A minibinder against an 8-oxo-dGTP diphosphatase

Target, the 8-oxo-dGTP diphosphatase from Acidobacteriaceae: MAKTHAPGPALRFVAAALIVRDKEVLIGQRRADQAMASLWEFPGGKIEPGESAQEALARELTEELGIQAEVGPAVTRIRHHYRHGGAVDLQFFAVRAFAGEINNQIYQQVRWVRLEDLPGYDFLAADRGLIRDLAAGKYL

Starting binder, 79 residues: SSIVFEVEFEGKYYEVELIEEVEEEGETIFDSEVRPRGVASEEEVEELEEKIFELMAELISQGVTTLEELAERLREALQ

Modelled complex:
Amino acid sequence: MAKTHAPGPALRFVAAALIVRDKEVLIGQRRADQAMASLWEFPGGKIEPGESAQEALARELTEELGIQAEVGPAVTRIRHHYRHGGAVDLQFFAVRAFAGEINNQIYQQVRWVRLEDLPGYDFLAADRGLIRDLAAGKYL
Amino acid sequence: SSIVFEVEFEGKYYEVELIEEVEEEGETIFDSEVRPRGVASEEEVEELEEKIFELMAELISQGVTTLEELAERLREALQ
């Protein structure tokens, strides 16, 4: 089973934010013209060489949403492997405060969603376990 | 579906659970959970989790695609 575009397993390290307001969390819908089109995710991105996870997240939130976030403690870390190759290591951080106004730069749309309503959204596969946990009242 | 097995890693015993989920589009993902059988620090658990993360990725890249074979190969690699 040959890999199509990379030698060895493709491992991605990602930091993502649970941006919390009044028992709601901010989610973003991926654009229709990108991979995993129109699925929902939490804001964040790849951790670049030389960055801590918190540094990467702060940078991504500025780039994606225009905010200066106070990056809280890591609340969970999730690792997934895909049967046909590739893997992702996701660290999730609580963000309970930020400066600036949300100015969506990358998503089709962003929404504030109550934790118990998250299962109604079509999330990336990697996030589905977290969605069940958040809806059950864990971590936040 | 899931499979649970025990490993000894760096002098301590852990229960490892591999979990297979099939998504709406037919894509399969694998998760793992590590639970110490006795006392272990967060750092000790994380070290095993990181090793499993790398080993799983290697095994899958080599064509291992079933939960049972992944568990067997992990058991062998971690002894």
């Amino acid at each position: 089973m040959a890999k199509t575009h990379a030698p060895g397993p493709a491992l991605r390290f990602v930091a993502a934010a649970l941006i919390v307001r009044d028992k709601e969390v901010l989610i973003g819908q991926r654009r229709a013209d990108q991979a995993m089109a129109s699925l929902w995710e939490f804001p964040g991105g790849k951790i670049e060489p030389g960055e801590s996870a918190q540094e990467a997240l702060a940078r991504e939130l500025t780039e994606e949403l225009g905010i200066q976030a106070e990056v809280g403690p890591a609340v969970t870390r999730i690792r997934h492997h895909y049967r046909h190759g590739g893997a992702v290591d996701l660290q999730f951080f609580a963000v309970r405060a930020f400066a600036g106004e949300i100015n969506n730069q990358i998503y089709q749309q962003v929404r504030w969603v109550r934790l118990e309503d998250l299962p109604g959204y079509d999330f990336l596969a990697a996030d589905r376990g977290l969605i069940r946990d958040l809806a059950a009242g864990k971590y936040l | 579906s899931s499979i649970v097995f025990e490993v000894e890693f760096e002098g301590k015993y852990y229960e490892v659970e591999l979990i297979e989920e099939v998504e709406e589009e037919g894509e399969t993902i694998f998760d793992s959970e590590v639970r110490p059988r006795g006392v272990a620090s967060e750092e000790e658990v994380e070290e095993l989790e990181e090793k499993i993360f790398e080993l799983m990725a290697e095994l899958i890249s080599q064509g291992v695609t079933t939960l049972e074979e992944l568990a067997e190969r992990l058991r062998e690699a971690l002894q």

The site centres on a target strand running from Arg77 to Tyr82 and the loop after it, which carries Arg83. Beside it lie Leu11, Phe13 and Ala87 to Asp89, while Met36 and the stretch from Leu124 to Arg128 form another flank. The binder's third strand pairs with the target's backbone, Thr28 with Arg83 and Phe30 with His81, and its first helix lies across the neighbouring surface. Every structure and every effect on binding described here is computed, not measured.

Each trial modifies the baseline, meaning the best design so far. Substitutions are always in the binder.

Trial 1 changes glutamate 23 to serine and phenylalanine 53 to lysine, and predicted binding is greatly reduced. The variant cannot be placed reliably on the target. In the baseline, Glu23 forms a salt bridge with the target's Arg128, and Phe53 rests against the target's Leu11, Phe13, Arg79, His81 and Ala87 to Asp89. Serine cannot make that bridge, and lysine brings charge to a partly hydrophobic surface, so either could be responsible.

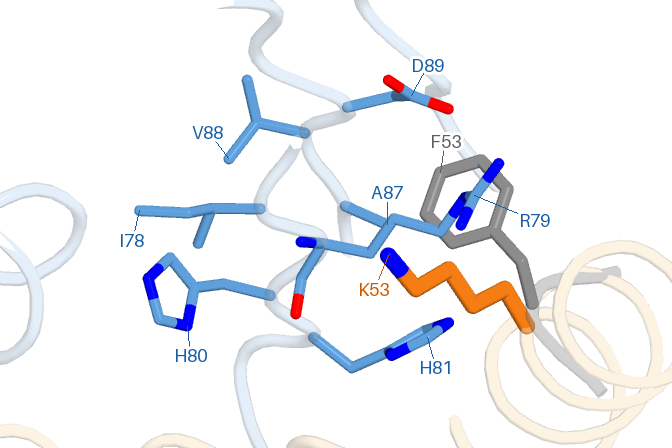
Phenylalanine 53 to lysine, overlaid on the baseline pose near target Arg79, His81 and Asp89, with the old side chain gray, the new one orange and target residues blue. In every panel, a dashed line is a polar contact in that particular model; a bond that most other predictions lack is treated as absent in the text.

Trial 2, isoleucine 29 to tyrosine with serine 61 to glutamine, leaves predicted binding essentially unchanged. Tyr29 keeps isoleucine's contact with the target's Tyr82 and also reaches its His80, while position 61 only grazes the target near Pro9 either way. There seems to be room for a ring at 29, but the starting design stays as the baseline.

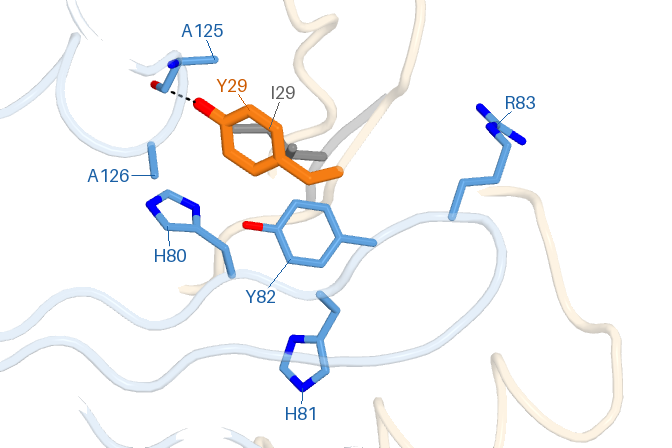
Isoleucine 29 to tyrosine, with target His80, Tyr82, Ala125 and Ala126.

In trial 3, phenylalanine 53 to isoleucine and methionine 56 to proline rank far lower, with no dependable binding mode. Isoleucine is hydrophobic but lacks the broad face of a ring. Proline removes the methionine that lies against the target's His81 and probably distorts the binder's helix as well.

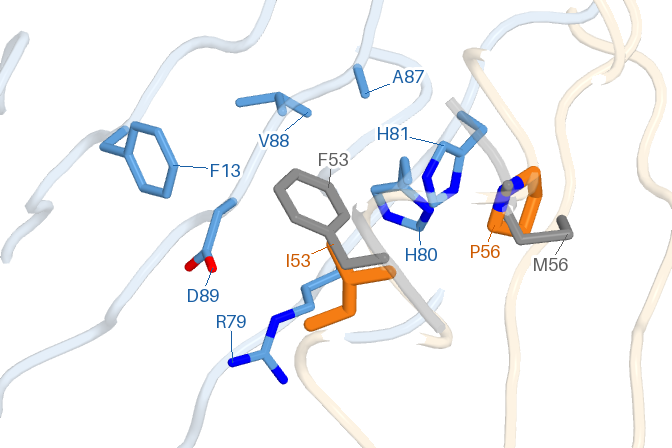
Phenylalanine 53 to isoleucine and methionine 56 to proline, overlaid on the baseline pose by target Phe13, Arg79 and His81.

Trial 4 takes phenylalanine 30 to isoleucine and phenylalanine 53 to glutamine; the predicted effect is strongly negative. Both original rings touch the target's His81, one from the binder's strand and one from its helix. Losing them together plausibly strips much of the packing there, though the new arrangement is too uncertain to read.

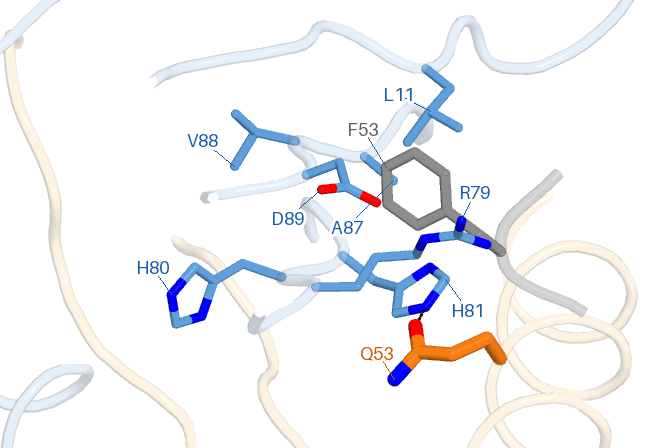
Phenylalanine 53 to glutamine, with target Leu11, Arg79, His81 and Ala87.

Isoleucine 60 to aspartate and threonine 65 to valine, in trial 5, are expected to hurt badly. No convincing complex emerges. Ile60 had leaned on the target's His81 and Arg83, and Thr65 on the same arginine. An aspartate might seem a natural partner for arginine, but it gives up the nonpolar surface that probably matters here.

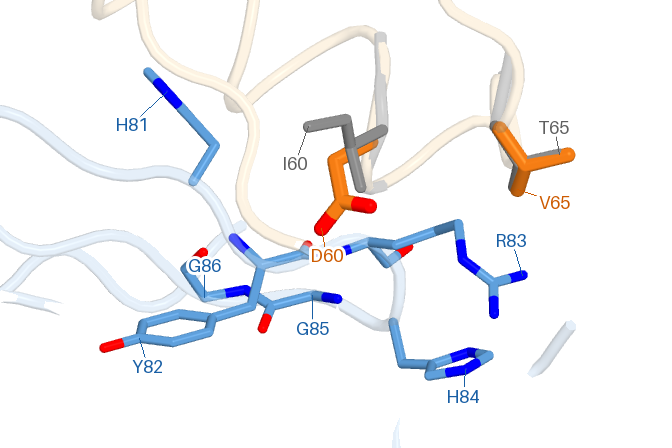
Isoleucine 60 to aspartate and threonine 65 to valine, overlaid on the baseline pose beside target His81, Arg83 and His84.

Trial 6 pairs phenylalanine 30 to histidine with glutamate 50 to glutamine, and it ranks lower. The docking is again uncertain. Glu50 hardly meets the target's Arg77 and Arg79, so suspicion falls on the more polar ring at 30, next to the target's His81 and Arg83. Losing a negative charge near those arginines could also contribute.

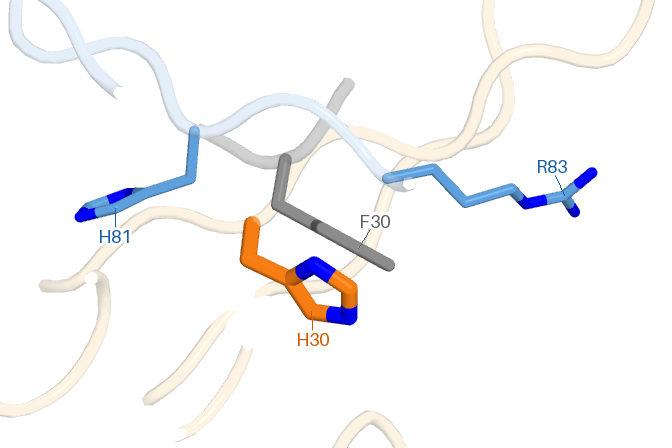
Phenylalanine 30 to histidine, with target His81 and Arg83.

With glutamate 46 to tryptophan and methionine 56 to serine, trial 7 sharply reduces predicted binding. Tryptophan cannot keep Glu46's salt bridge to the target's Arg77, and serine is probably too short to replace methionine against the target's His81. Without a trustworthy structure, the two costs cannot be separated.

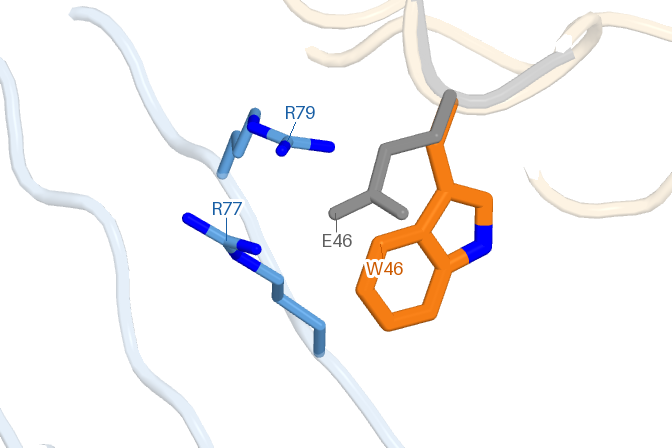
Glutamate 46 to tryptophan, overlaid on the baseline pose near target Arg77 and Arg79.

Trial 8 combines phenylalanine 53 to glutamine with glutamate 58 to lysine and ranks much lower. The binder finds no settled position. Since Glu58 only brushes the target's Pro9, the likelier cause is the exchange of a well-packed ring for a polar amide.

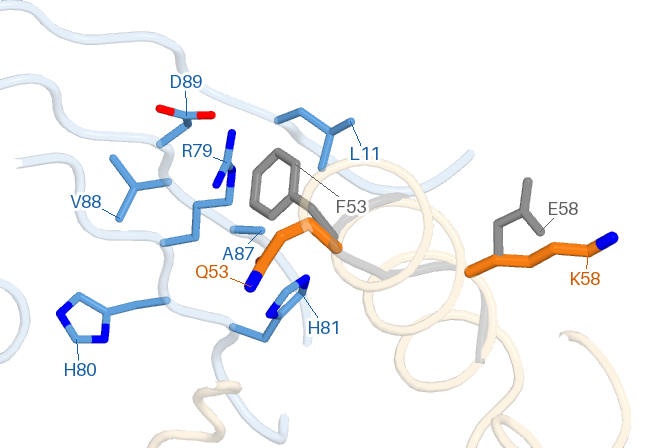
Phenylalanine 53 to glutamine and glutamate 58 to lysine, overlaid on the baseline pose, with target Leu11, Arg79 and His81.

For trial 9, glutamate 27 to leucine and phenylalanine 53 to methionine, the predicted effect is heavily negative. Glu27 had rested against the target's Tyr82, and no reliable placement shows what leucine does there. Methionine is a fairly gentle replacement for phenylalanine, so the result hints that hydrophobicity alone is not enough at 53.

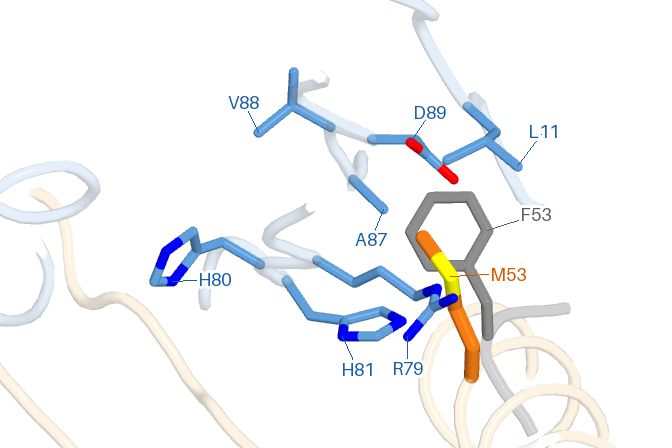
Phenylalanine 53 to methionine, with target Leu11, Arg79, His81 and Val88.

Trial 10 makes phenylalanine 30 to glutamate and phenylalanine 53 to isoleucine, and predicted binding is severely reduced. Both rings around the target's His81 are gone again, and so is any well-defined complex. Every variant lacking Phe53 has fared this way, which points to that ring, although each carries a second substitution.

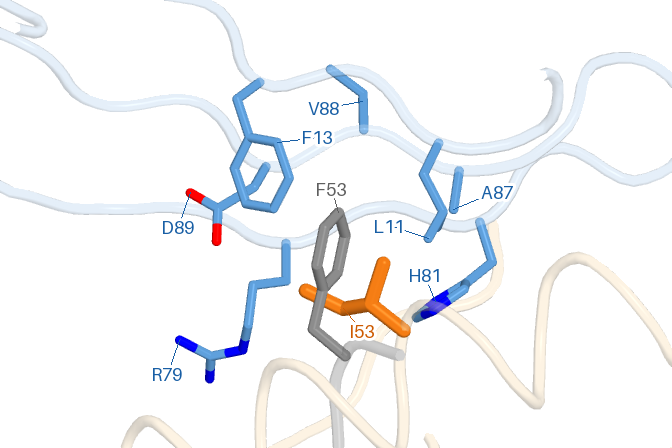
Phenylalanine 53 to isoleucine, with target Leu11, Phe13, Arg79 and His81.

In trial 11, phenylalanine 30 to leucine and glutamate 46 to isoleucine rank about level with the baseline and are not kept. Leu30 preserves the backbone hydrogen bonding to the target's His81 and the packing against its Arg83, though it no longer leans on the histidine. Ile46 gives up the salt bridge to the target's Arg77. Neither that bridge nor a ring at 30 appears essential, which suggests that Met56 was the greater loss in trial 7.

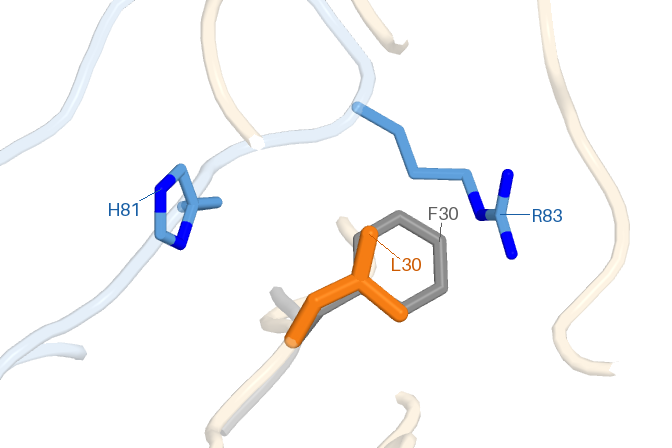
Phenylalanine 30 to leucine, with target His81 and Arg83.

Trial 12, glutamate 27 to glutamine with glutamate 46 to lysine, is expected to hurt. The geometry of the complex is doubtful. A neutral residue at 46 was tolerated, but lysine puts a positive charge by the target's Arg77 and Arg79, so repulsion is a reasonable guess. The change at 27, beside the target's Tyr82, may share the blame.

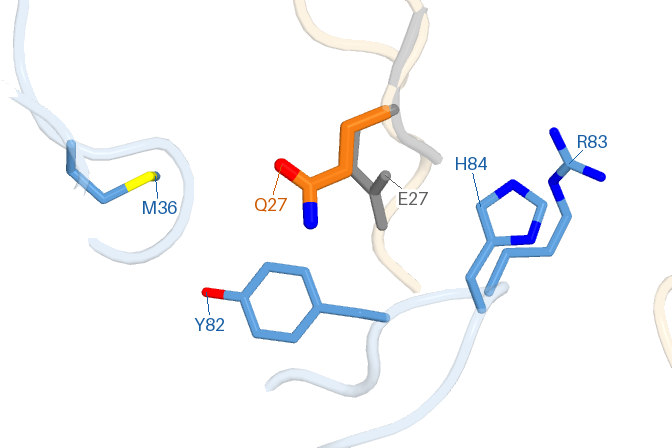
Glutamate 27 to glutamine, overlaid on the baseline pose near target Met36, Tyr82 and Arg83.

Trial 13 changes glutamate 24 to alanine and glutamate 54 to tyrosine, and predicted binding is greatly improved. Glu24 had sat close to the like charge of the target's Asp122; alanine removes that pairing and just skims the target's Leu39. Glu54 had no lasting contact, whereas tyrosine lies against the target's Leu11 and Phe13, extending the patch that Phe53 covers. Relieved repulsion and added hydrophobic packing may both contribute. This design becomes the baseline.

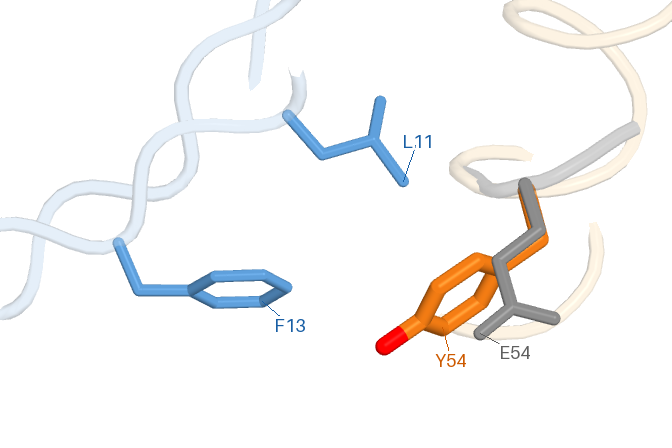
Glutamate 54 to tyrosine, with target Leu11 and Phe13.

Glutamate 25 to glutamine and threonine 28 to tyrosine, in trial 14, have little predicted effect. Gln25 touches the target's Met36 as glutamate did, and Tyr28 keeps both backbone pairing and packing with the target's Arg83. Main-chain hydrogen bonds can survive a change of side chain, which may explain the tolerance. The baseline stands.

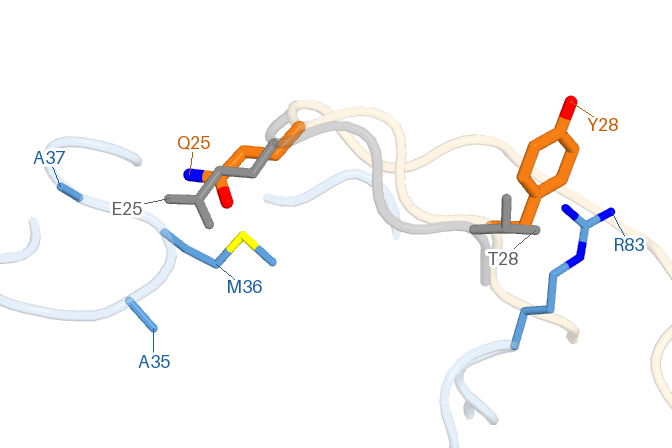
Threonine 28 to tyrosine and glutamate 25 to glutamine, with target Ala35, Met36, Ala37 and Arg83.

Trial 15 introduces threonine 28 to valine and glutamate 49 to lysine, and it ranks higher. Val28 meets the target's Arg83 just as threonine did, while Lys49 loses a salt bridge to the target's Arg79 and makes only glancing contact. The contacts do not explain the gain, although valine does suit a strand. Both substitutions enter the baseline.

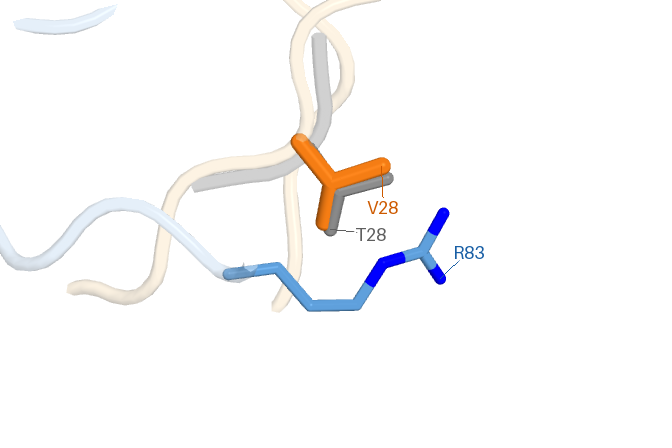
Threonine 28 to valine, with target Arg83.

In trial 16, glutamate 23 to aspartate and phenylalanine 30 to tyrosine reduce predicted binding. In this baseline, Glu23 lies along the target's Met36, Leu124 and Ala125 and hydrogen bonds to the backbone of Ala125. The shorter aspartate keeps only the packing with Ala125. Tyr30 retains its contacts and adds a hydrogen bond to the target's Arg83, yet the binder's Glu27 and Ile29 lose touch with the target's Tyr82 and Ala126, respectively.

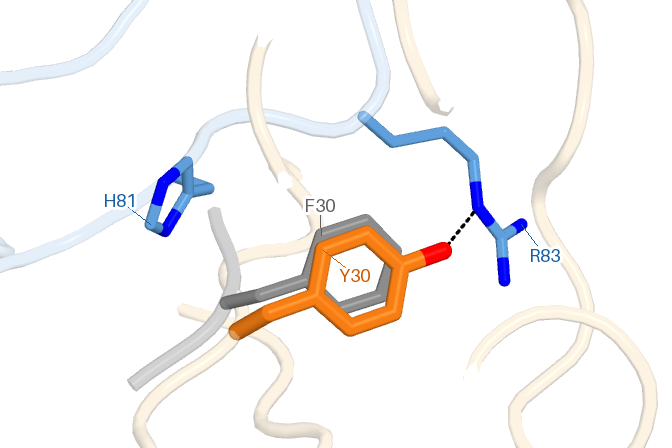
Phenylalanine 30 to tyrosine, with target His81 and Arg83.

Trial 17 couples glutamate 23 to aspartate with serine 61 to glutamate, and the predicted effect is negative. Position 61 stays against the target's Pro9, and Tyr54 picks up the target's Phe13, a contact that comes and goes. Asp23 sheds the same contacts as before, and Ile29 again leaves the target's Ala126. The repeated pattern suggests that glutamate's length matters, though aspartate is never tested alone.

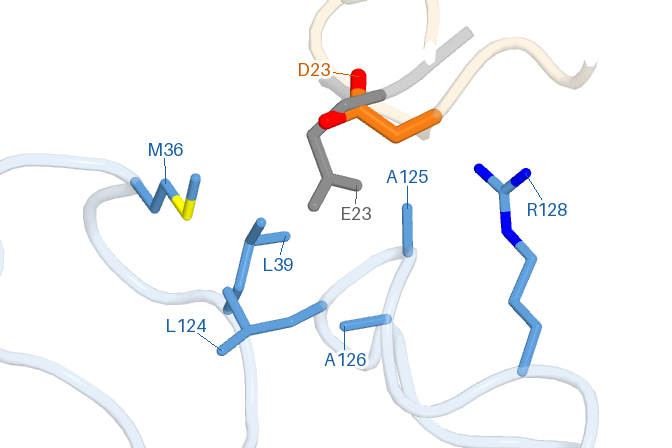
Glutamate 23 to aspartate, with target Met36, Leu124, Ala125 and Ala126.

Alanine 24 to phenylalanine and isoleucine 60 to tyrosine make up trial 18, which ranks far lower. Phe24 reaches the target's Met36, and Tyr60 spreads over the target's Tyr82 to Gly85, hydrogen bonding to the backbone of Arg83 and His84. However, position 60 leaves the target's His81, and the binder's Glu25 and Thr65 lose their hold on the target's Met36 and Arg83. The bulky rings seem to displace existing packing, so their new contacts bring no net benefit.

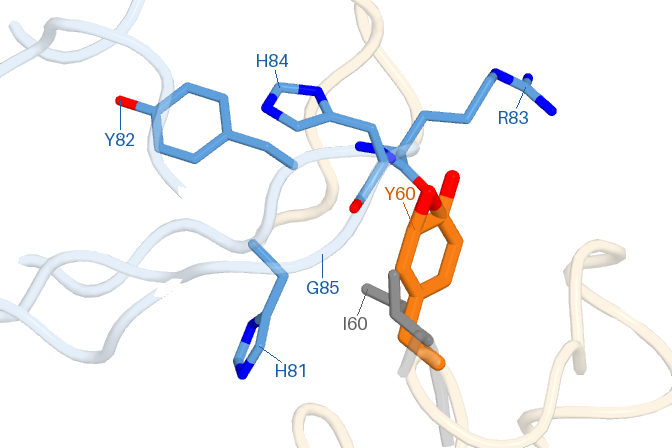
Isoleucine 60 to tyrosine, with target His81, Tyr82, Arg83, His84 and Gly85.

Trial 19, valine 22 to glutamine with aspartate 31 to asparagine, is expected to help. Position 22, previously almost out of contact, now makes a backbone hydrogen bond to the target's Arg128. Asn31, like the aspartate, only brushes the target's Arg79 and His80. Elsewhere Glu27 gains the target's Met36, and Phe30 stops leaning on its His81. A small settling of the binder's strands may account for the gain, and both substitutions are kept.

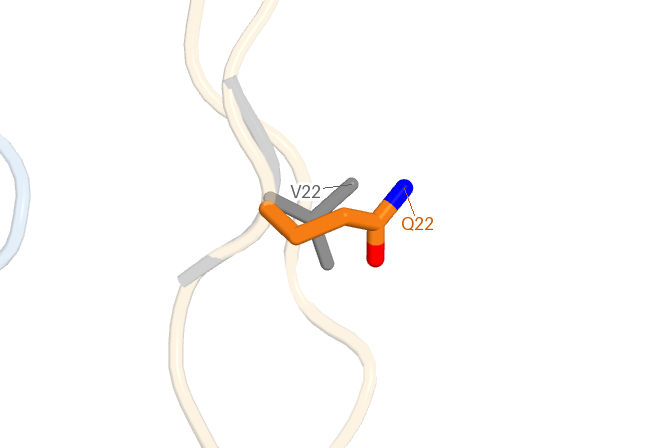
Valine 22 to glutamine, with no target residue near enough to be drawn.

That design is the best overall, ranking far above the start with a confidently predicted interface. It carries Gln22, Ala24, Val28, Asn31, Lys49 and Tyr54.

Final binder: SSIVFEVEFEGKYYEVELIEEQEAEGEVIFNSEVRPRGVASEEEVEELKEKIFYLMAELISQGVTTLEELAERLREALQ

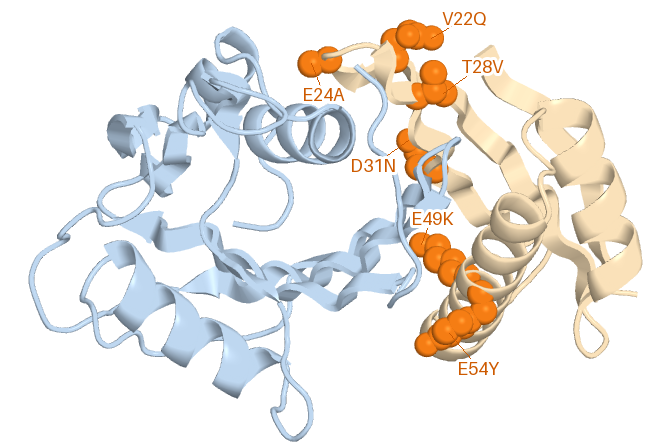
The final complex, with the target pale blue, the binder pale orange and the side chains that differ from the start as orange spheres.

The predictions favor a binder that pairs its backbone at positions 28 and 30 with the target's Arg83 and His81, and sets Phe53 against the surface formed by the target's Leu11, Phe13, Arg79, His81 and Ala87 to Asp89. Position 28 accepts varied side chains, while 29 and 30 suit hydrophobic ones, whether aliphatic or aromatic. Met56 and Ile60 are best kept against the target's His81. On the flank, the predictions prefer a full-length glutamate at 23, reaching the target's Met36 and Ala125. The largest gain comes from a small, neutral residue at 24 together with tyrosine at 54, beside the target's Leu11.

They disfavor replacing Phe53, putting serine or proline at 56, aspartate or tyrosine at 60, a large ring or an acid at 24, and a positive charge at 46. The salt bridges from binder positions 46 and 49 look individually dispensable. Because all substitutions came in pairs, these preferences for single positions remain inferences.